Q: The target is an HMA domain-containing protein from Bacteroidota, possibly just one domain of it. Its sequence is: MKKASSVFLIVLFIISCNKIKPETRTISKTDKDSLLVVAVPKAGCQNCQKVIEGGLVDLKGVKQTILNLHTKEVSIVYNPEITNSNTLENTVKHLAHKIPCK

The starting design is a 75-residue minibinder: SDAYERLLYEATRAEVLEIIDELGGGATYDTIEAAFNAEVDAALSFLSKKQAKDLAEDLDLVFNDVMFDLRPLYQ

Where does it sit?

A: Its three helices meet the target's hydrophobic helix from Phe8 to Ser16, the flanking loops, the region around Cys45 and the tail around Pro100. All structures and binding changes here are computed predictions, not measurements.

Q: The first changes are Y4F+E22D+N64V. Binder Tyr4 lies against target Ile15 and Asn18 through Ile20, Glu22 pairs with target Lys2, and Asn64 hydrogen-bonds to target Gly44's backbone. How is recognition altered?

A: Predicted recognition worsens. No reliable pose emerges, but losing the tyrosine hydroxyl and asparagine amide may cost polar interactions.

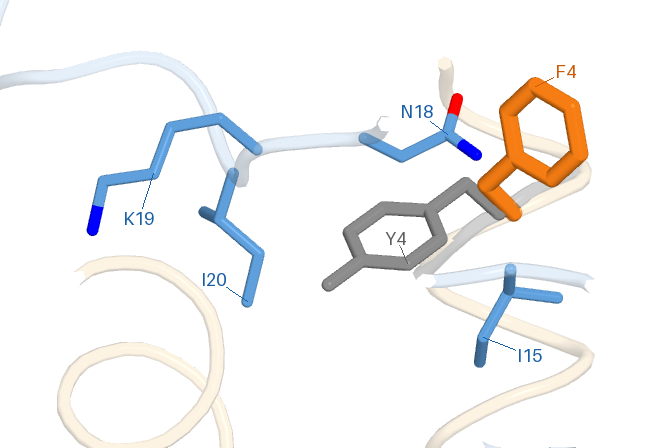
Y4F overlaid on the earlier pose, with the old side chain gray, the new orange, and target Ile15, Asn18, Lys19 and Ile20 blue. Here and below, any dashes link polar atoms that lie close in one sampled model; the discussion ignores those that don't recur across predictions.

Q: Binder Glu22 pairs with target Lys2, Asp65 hydrogen-bonds to the target backbone at Gln46 and Asn47, and Phe68 touches target Asn47 and Pro100. Does E22Q+D65N+F68W leave binding unchanged?

A: Yes, roughly, in the prediction, so the start remains the current lead. Trp68 additionally reaches target Val51 and Ile99, but Gln22 loses the salt bridge and Asn65 the bond to target Asn47. Gains and losses may cancel.

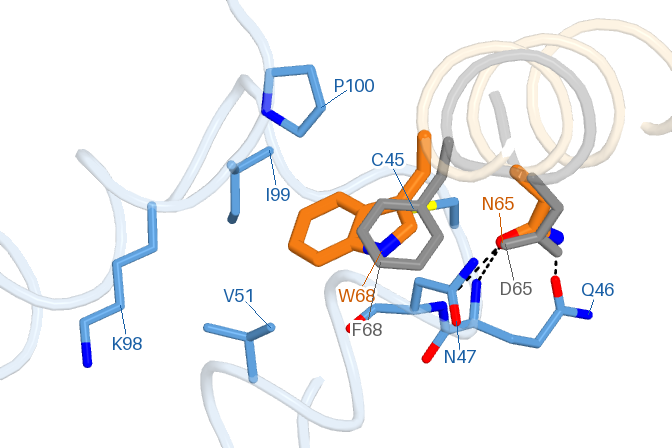
F68W and D65N near target Gln46, Asn47, Val51, Ile99 and Pro100.

Q: L47G+L55A+D65G replaces binder Asp65 along with Leu47 and Leu55, which touch target Ser16 and Leu12 respectively. Is it deleterious?

A: Yes, predicted binding falls sharply, with no dependable pose. These small residues probably give up both packing and hydrogen bonds, and glycine may loosen the third helix.

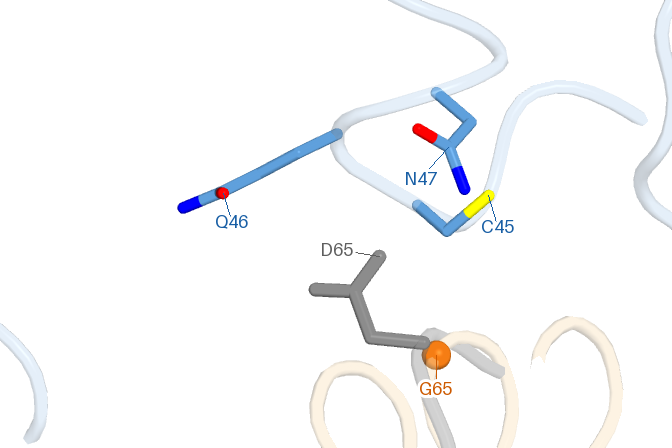
D65G beside target Cys45, Gln46 and Asn47.

Q: Binder Glu5 hydrogen-bonds to target Gln46, while Glu15 and Asp58 form salt bridges with target Lys2 and Lys19 respectively. How does E5R+E15L+D58N alter recognition?

A: Modelled recognition worsens. The placement is uncertain, but removing acids plausibly suits this lysine-rich stretch poorly.

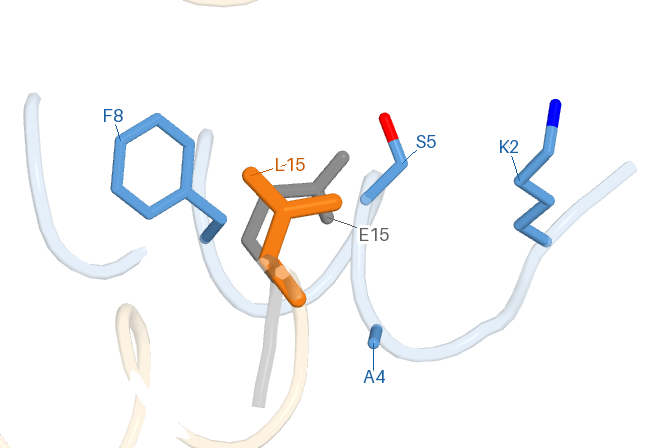
E15L near target Lys2, Ala4, Ser5 and Phe8.

Q: Binder Glu18 and Ile19 only graze target Lys2, and Phe68 rests on target Asn47 and Pro100. Does E18H+I19A+F68Y leave binding unchanged?

A: Yes, predicted binding is about the same. Tyr68 keeps the ring's contacts and His18 meets target Ala4, while Ala19 has no lasting contact. Binder Glu15 loses its salt bridge, suggesting that pairing is dispensable.

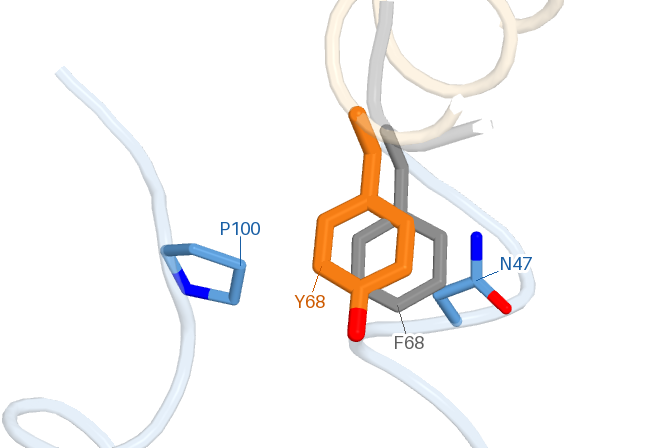
F68Y against target Asn47 and Pro100.

Q: Binder Glu5 also touches target Ile20, Leu47 meets target Ser16, and Asp60 pairs with target Lys72. Is E5S+L47T+D60M deleterious?

A: Yes, it is predicted to be. Without a trustworthy pose, the lost charge pair and shorter side chains at 5 and 47 are only possible causes.

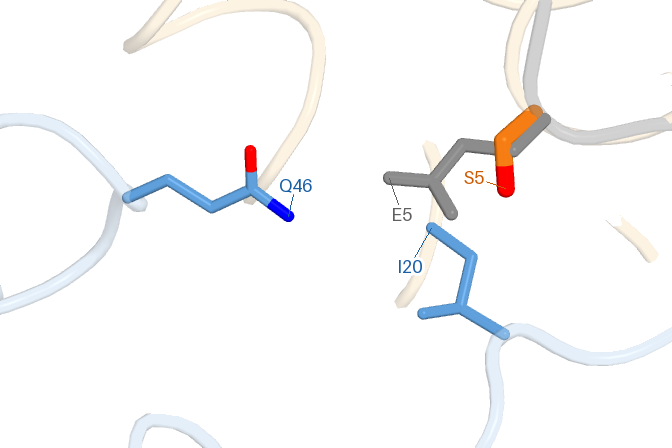
E5S near target Ile20 and Gln46.

Q: Binder Tyr4 and Leu8 both cover target Ile15, and Asp58 holds target Lys19 and the Ile20 backbone. How does Y4R+L8A+D58G alter recognition?

A: Computed recognition becomes far worse, and no clear arrangement emerges. The changes probably strip away the grip on the end of the target helix and the following loop.

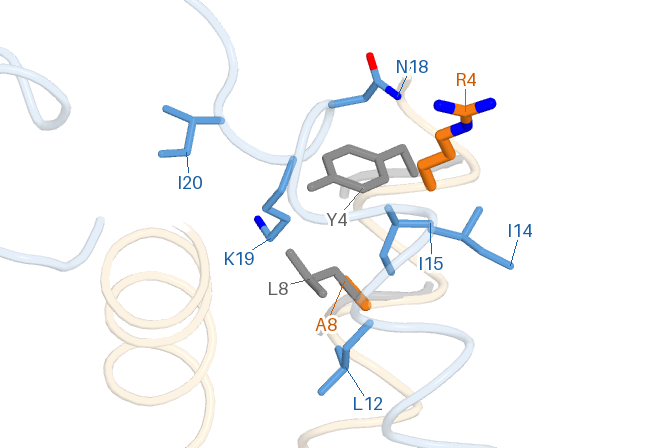
Y4R and L8A near target Ile15, Asn18, Lys19 and Ile20.

Q: Binder Ala11 and Glu15 lie against target Phe8, and Asp65 against target Cys45 and Gln46. Does A11F+E15I+D65K leave binding unchanged?

A: No, predicted binding goes down. The geometry is unresolved, but Phe11 may crowd the target helix, and lysine cannot accept aspartate's hydrogen bonds.

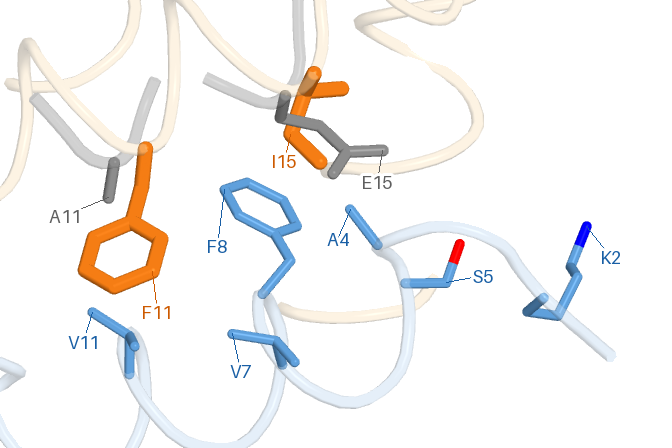
E15I and A11F near target Lys2, Phe8 and Val11.

Q: Binder Phe46 touches target Phe13, Asp58 pairs with target Lys19, and Leu61 meets target Leu69 and His70. Is F46W+D58E+L61F deleterious?

A: Yes, strongly so in the prediction, with no settled pose. Each side chain keeps its character but grows, so the fit may be too tight.

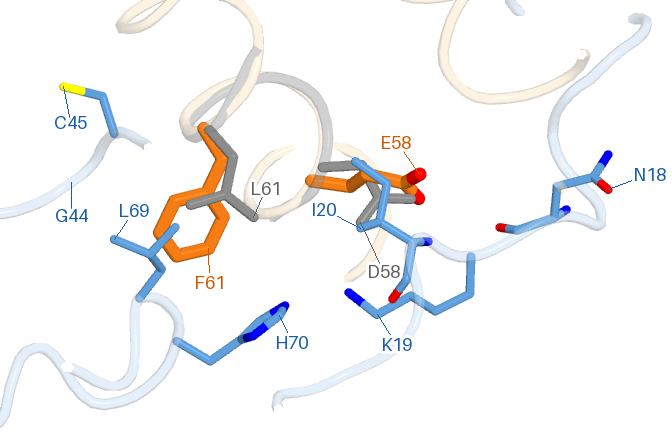
D58E and L61F overlaid on the earlier pose, near target Lys19, Ile20, Leu69 and His70.

Q: Binder Glu15 pairs with target Lys2, which Ile19 brushes, and Leu47 touches target Ser16. How does E15W+I19R+L47R alter recognition?

A: Predicted recognition is about unchanged, and the start remains the current lead. Trp15 and Arg19 hydrogen-bond to target Ser5, and Arg47 to target Leu12's backbone. These bonds may offset lost salt bridges to target Lys2.

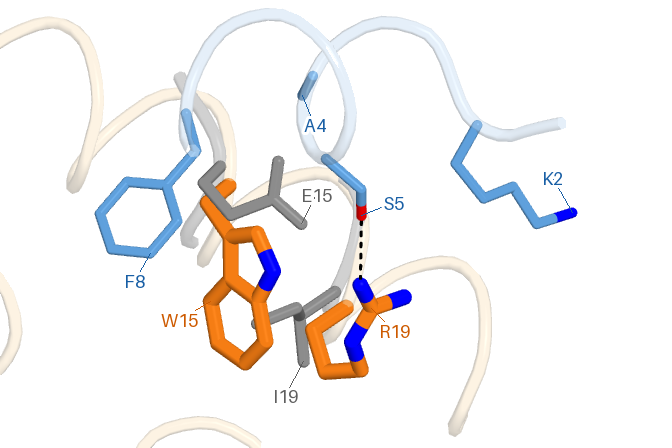
E15W and I19R near target Lys2, Ser5 and Phe8.

Q: Binder Ala43 scarcely reaches the target helix, Leu55 touches target Leu12, and Asn64 bonds to target Gly44. Does A43V+L55F+N64R leave binding unchanged?

A: No, predicted binding goes up, making this the current lead. Val43 contacts target Leu9, Leu12 and Phe13, while Phe55 spans target Leu12, Ile15 and Ser16. Arg64 hydrogen-bonds to target Lys42's backbone. Fuller burial of the hydrophobic helix probably helps, though no single change can be credited.

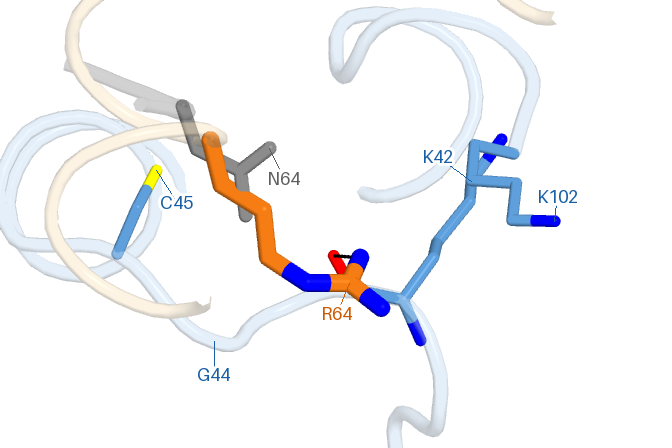
N64R near target Lys42, Gly44 and Cys45.

Q: F55L+L61Y+P72D reverts binder Phe55 and replaces Leu61, which touches target Leu69, and Pro72, which has no stable contact. Is it deleterious?

A: Yes, modelled binding drops steeply, leaving the placement unclear. Leucine may surrender the ring's wider coverage, and Tyr61 may be too bulky.

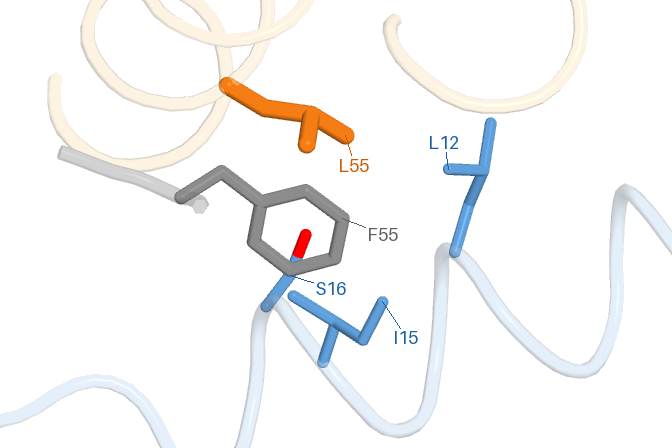
F55L beside target Leu12, Ile15 and Ser16.

Q: Binder Glu5 meets target Ile20, Phe36 rests on target Phe8, and Glu57 pairs with target Lys19. How does E5K+F36K+E57Q alter recognition?

A: Predicted recognition worsens greatly, without a reliable pose. Lys36 probably puts charge into a hydrophobic contact, and a more positive binder may repel the target's lysines.

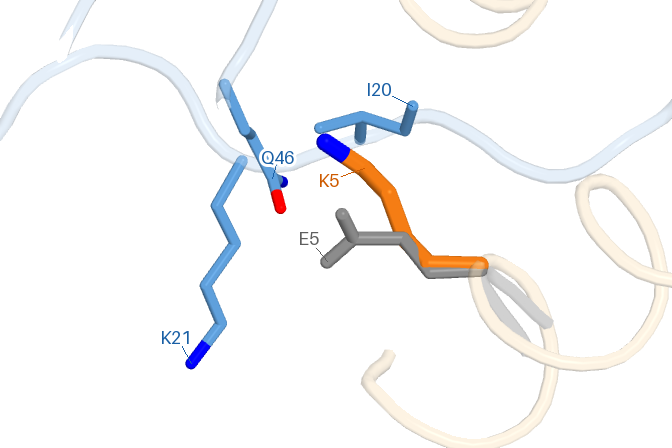
E5K overlaid on the earlier pose, near target Ile20, Lys21 and Gln46.

Q: Binder Asp54 pairs with target Lys19, while Arg71 touches target Pro100 and Tyr74 skims it. Does D54P+R71E+Y74W leave binding unchanged?

A: No, computed binding goes up, and this becomes the current lead. Pro54 still touches target Lys19, without the salt bridge, and Glu71 and Trp74 both lie against target Pro100. The larger ring and the acid may suit this proline and the positively charged tail around it.

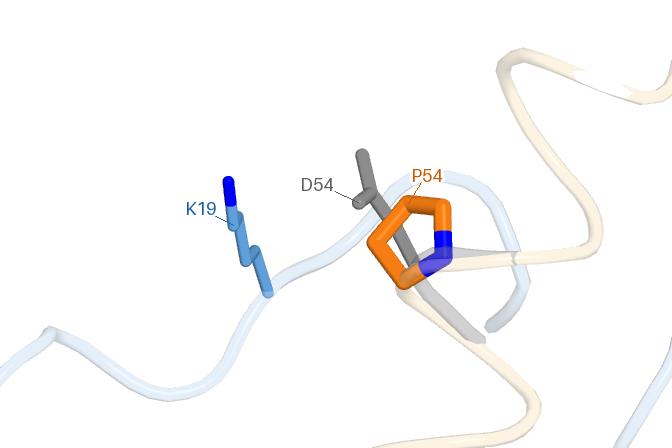
D54P beside target Lys19.

Q: Binder Glu15 and Glu39 both pair with target Lys2, and Phe55 covers target Leu12, Ile15 and Ser16. Is E15R+E39D+F55W deleterious?

A: Yes, predicted binding weakens. Both salt bridges vanish, and Trp55 meets target Val11 and Ile14 instead. Lost charge pairing and added bulk may shift the target helix.

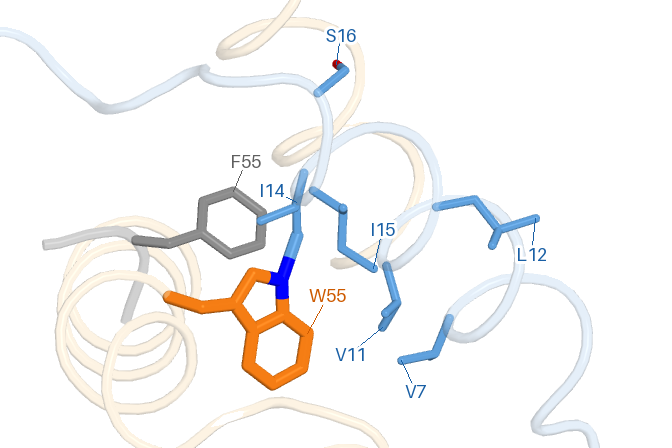
F55W near target Val11, Leu12, Ile14 and Ile15.

Q: Binder Ala11 touches target Phe8, Phe55 lies along the same helix, and Asp65 bonds to target Gln46 and Asn47. How does A11R+F55A+D65R alter recognition?

A: Modelled recognition is much worse, and the geometry is uncertain. Ala55 probably leaves a gap, Arg11 may crowd a nonpolar surface, and Arg65 cannot accept those hydrogen bonds.

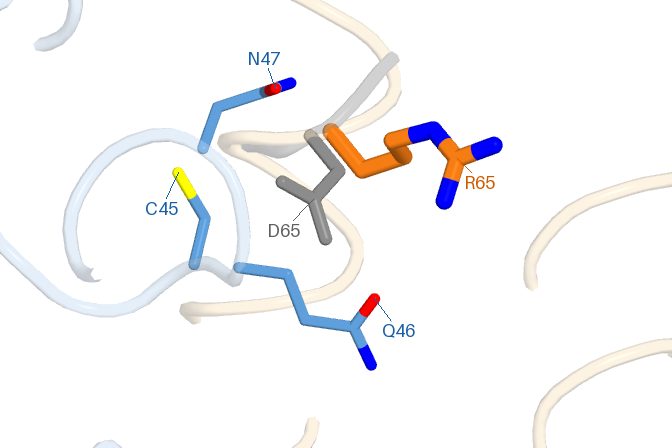
D65R overlaid on the earlier pose, near target Cys45, Gln46 and Asn47.

Q: Binder Glu5 touches target Ile20, while Ala42 and Ser45 make no consistent contact. Does E5T+A42I+S45K leave binding unchanged?

A: No, predicted binding goes up, and the changes are kept. Thr5 stays against target Ile20, Ile42 reaches target Leu9, and Lys45 finds no lasting partner. A wider hydrophobic patch is a plausible reason.

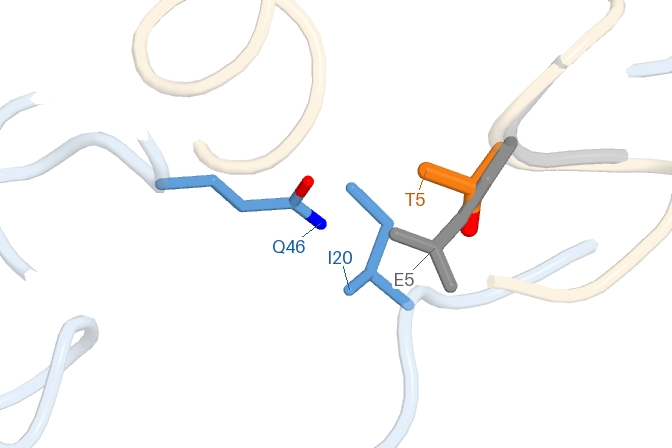
E5T near target Ile20 and Gln46.

Q: Which design is best overall?

A: This last one, combining A43V+L55F+N64R, D54P+R71E+Y74W and E5T+A42I+S45K. It is predicted to bind far better than the start, with a confidently modelled interface. Its sequence is: SDAYTRLLYEATRAEVLEIIDELGGGATYDTIEAAFNAEVDIVLKFLSKKQAKPFAEDLDLVFRDVMFDLEPLWQ

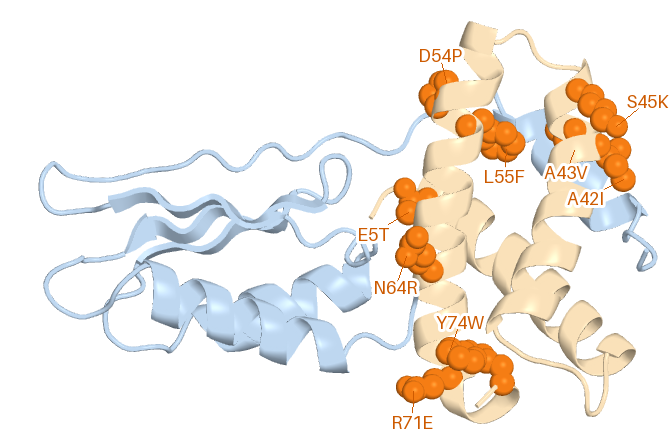
The final complex, with the target pale blue, the binder pale orange, and side chains that differ from the start as orange spheres.

Q: What does this target want from a binder?

A: The predictions favor a hydrophobic cradle for the target helix: binder Leu7, Leu8, Ile42, Val43 and Leu59, aromatic rings at 4, 36, 46 and 55, and a small residue at 11. They also favor binder Asp58 and Asp65 as hydrogen-bond acceptors for the target backbone, Arg64 reaching target Lys42's backbone, and rings at 68 and 74 against target Pro100.

They disfavor designs that shrink binder positions 8 or 55, enlarge 11 or 61, put tryptophan at 55, or place positive charge at 5, 36 or 65. Because the changes come in groups, each single-position preference remains an inference.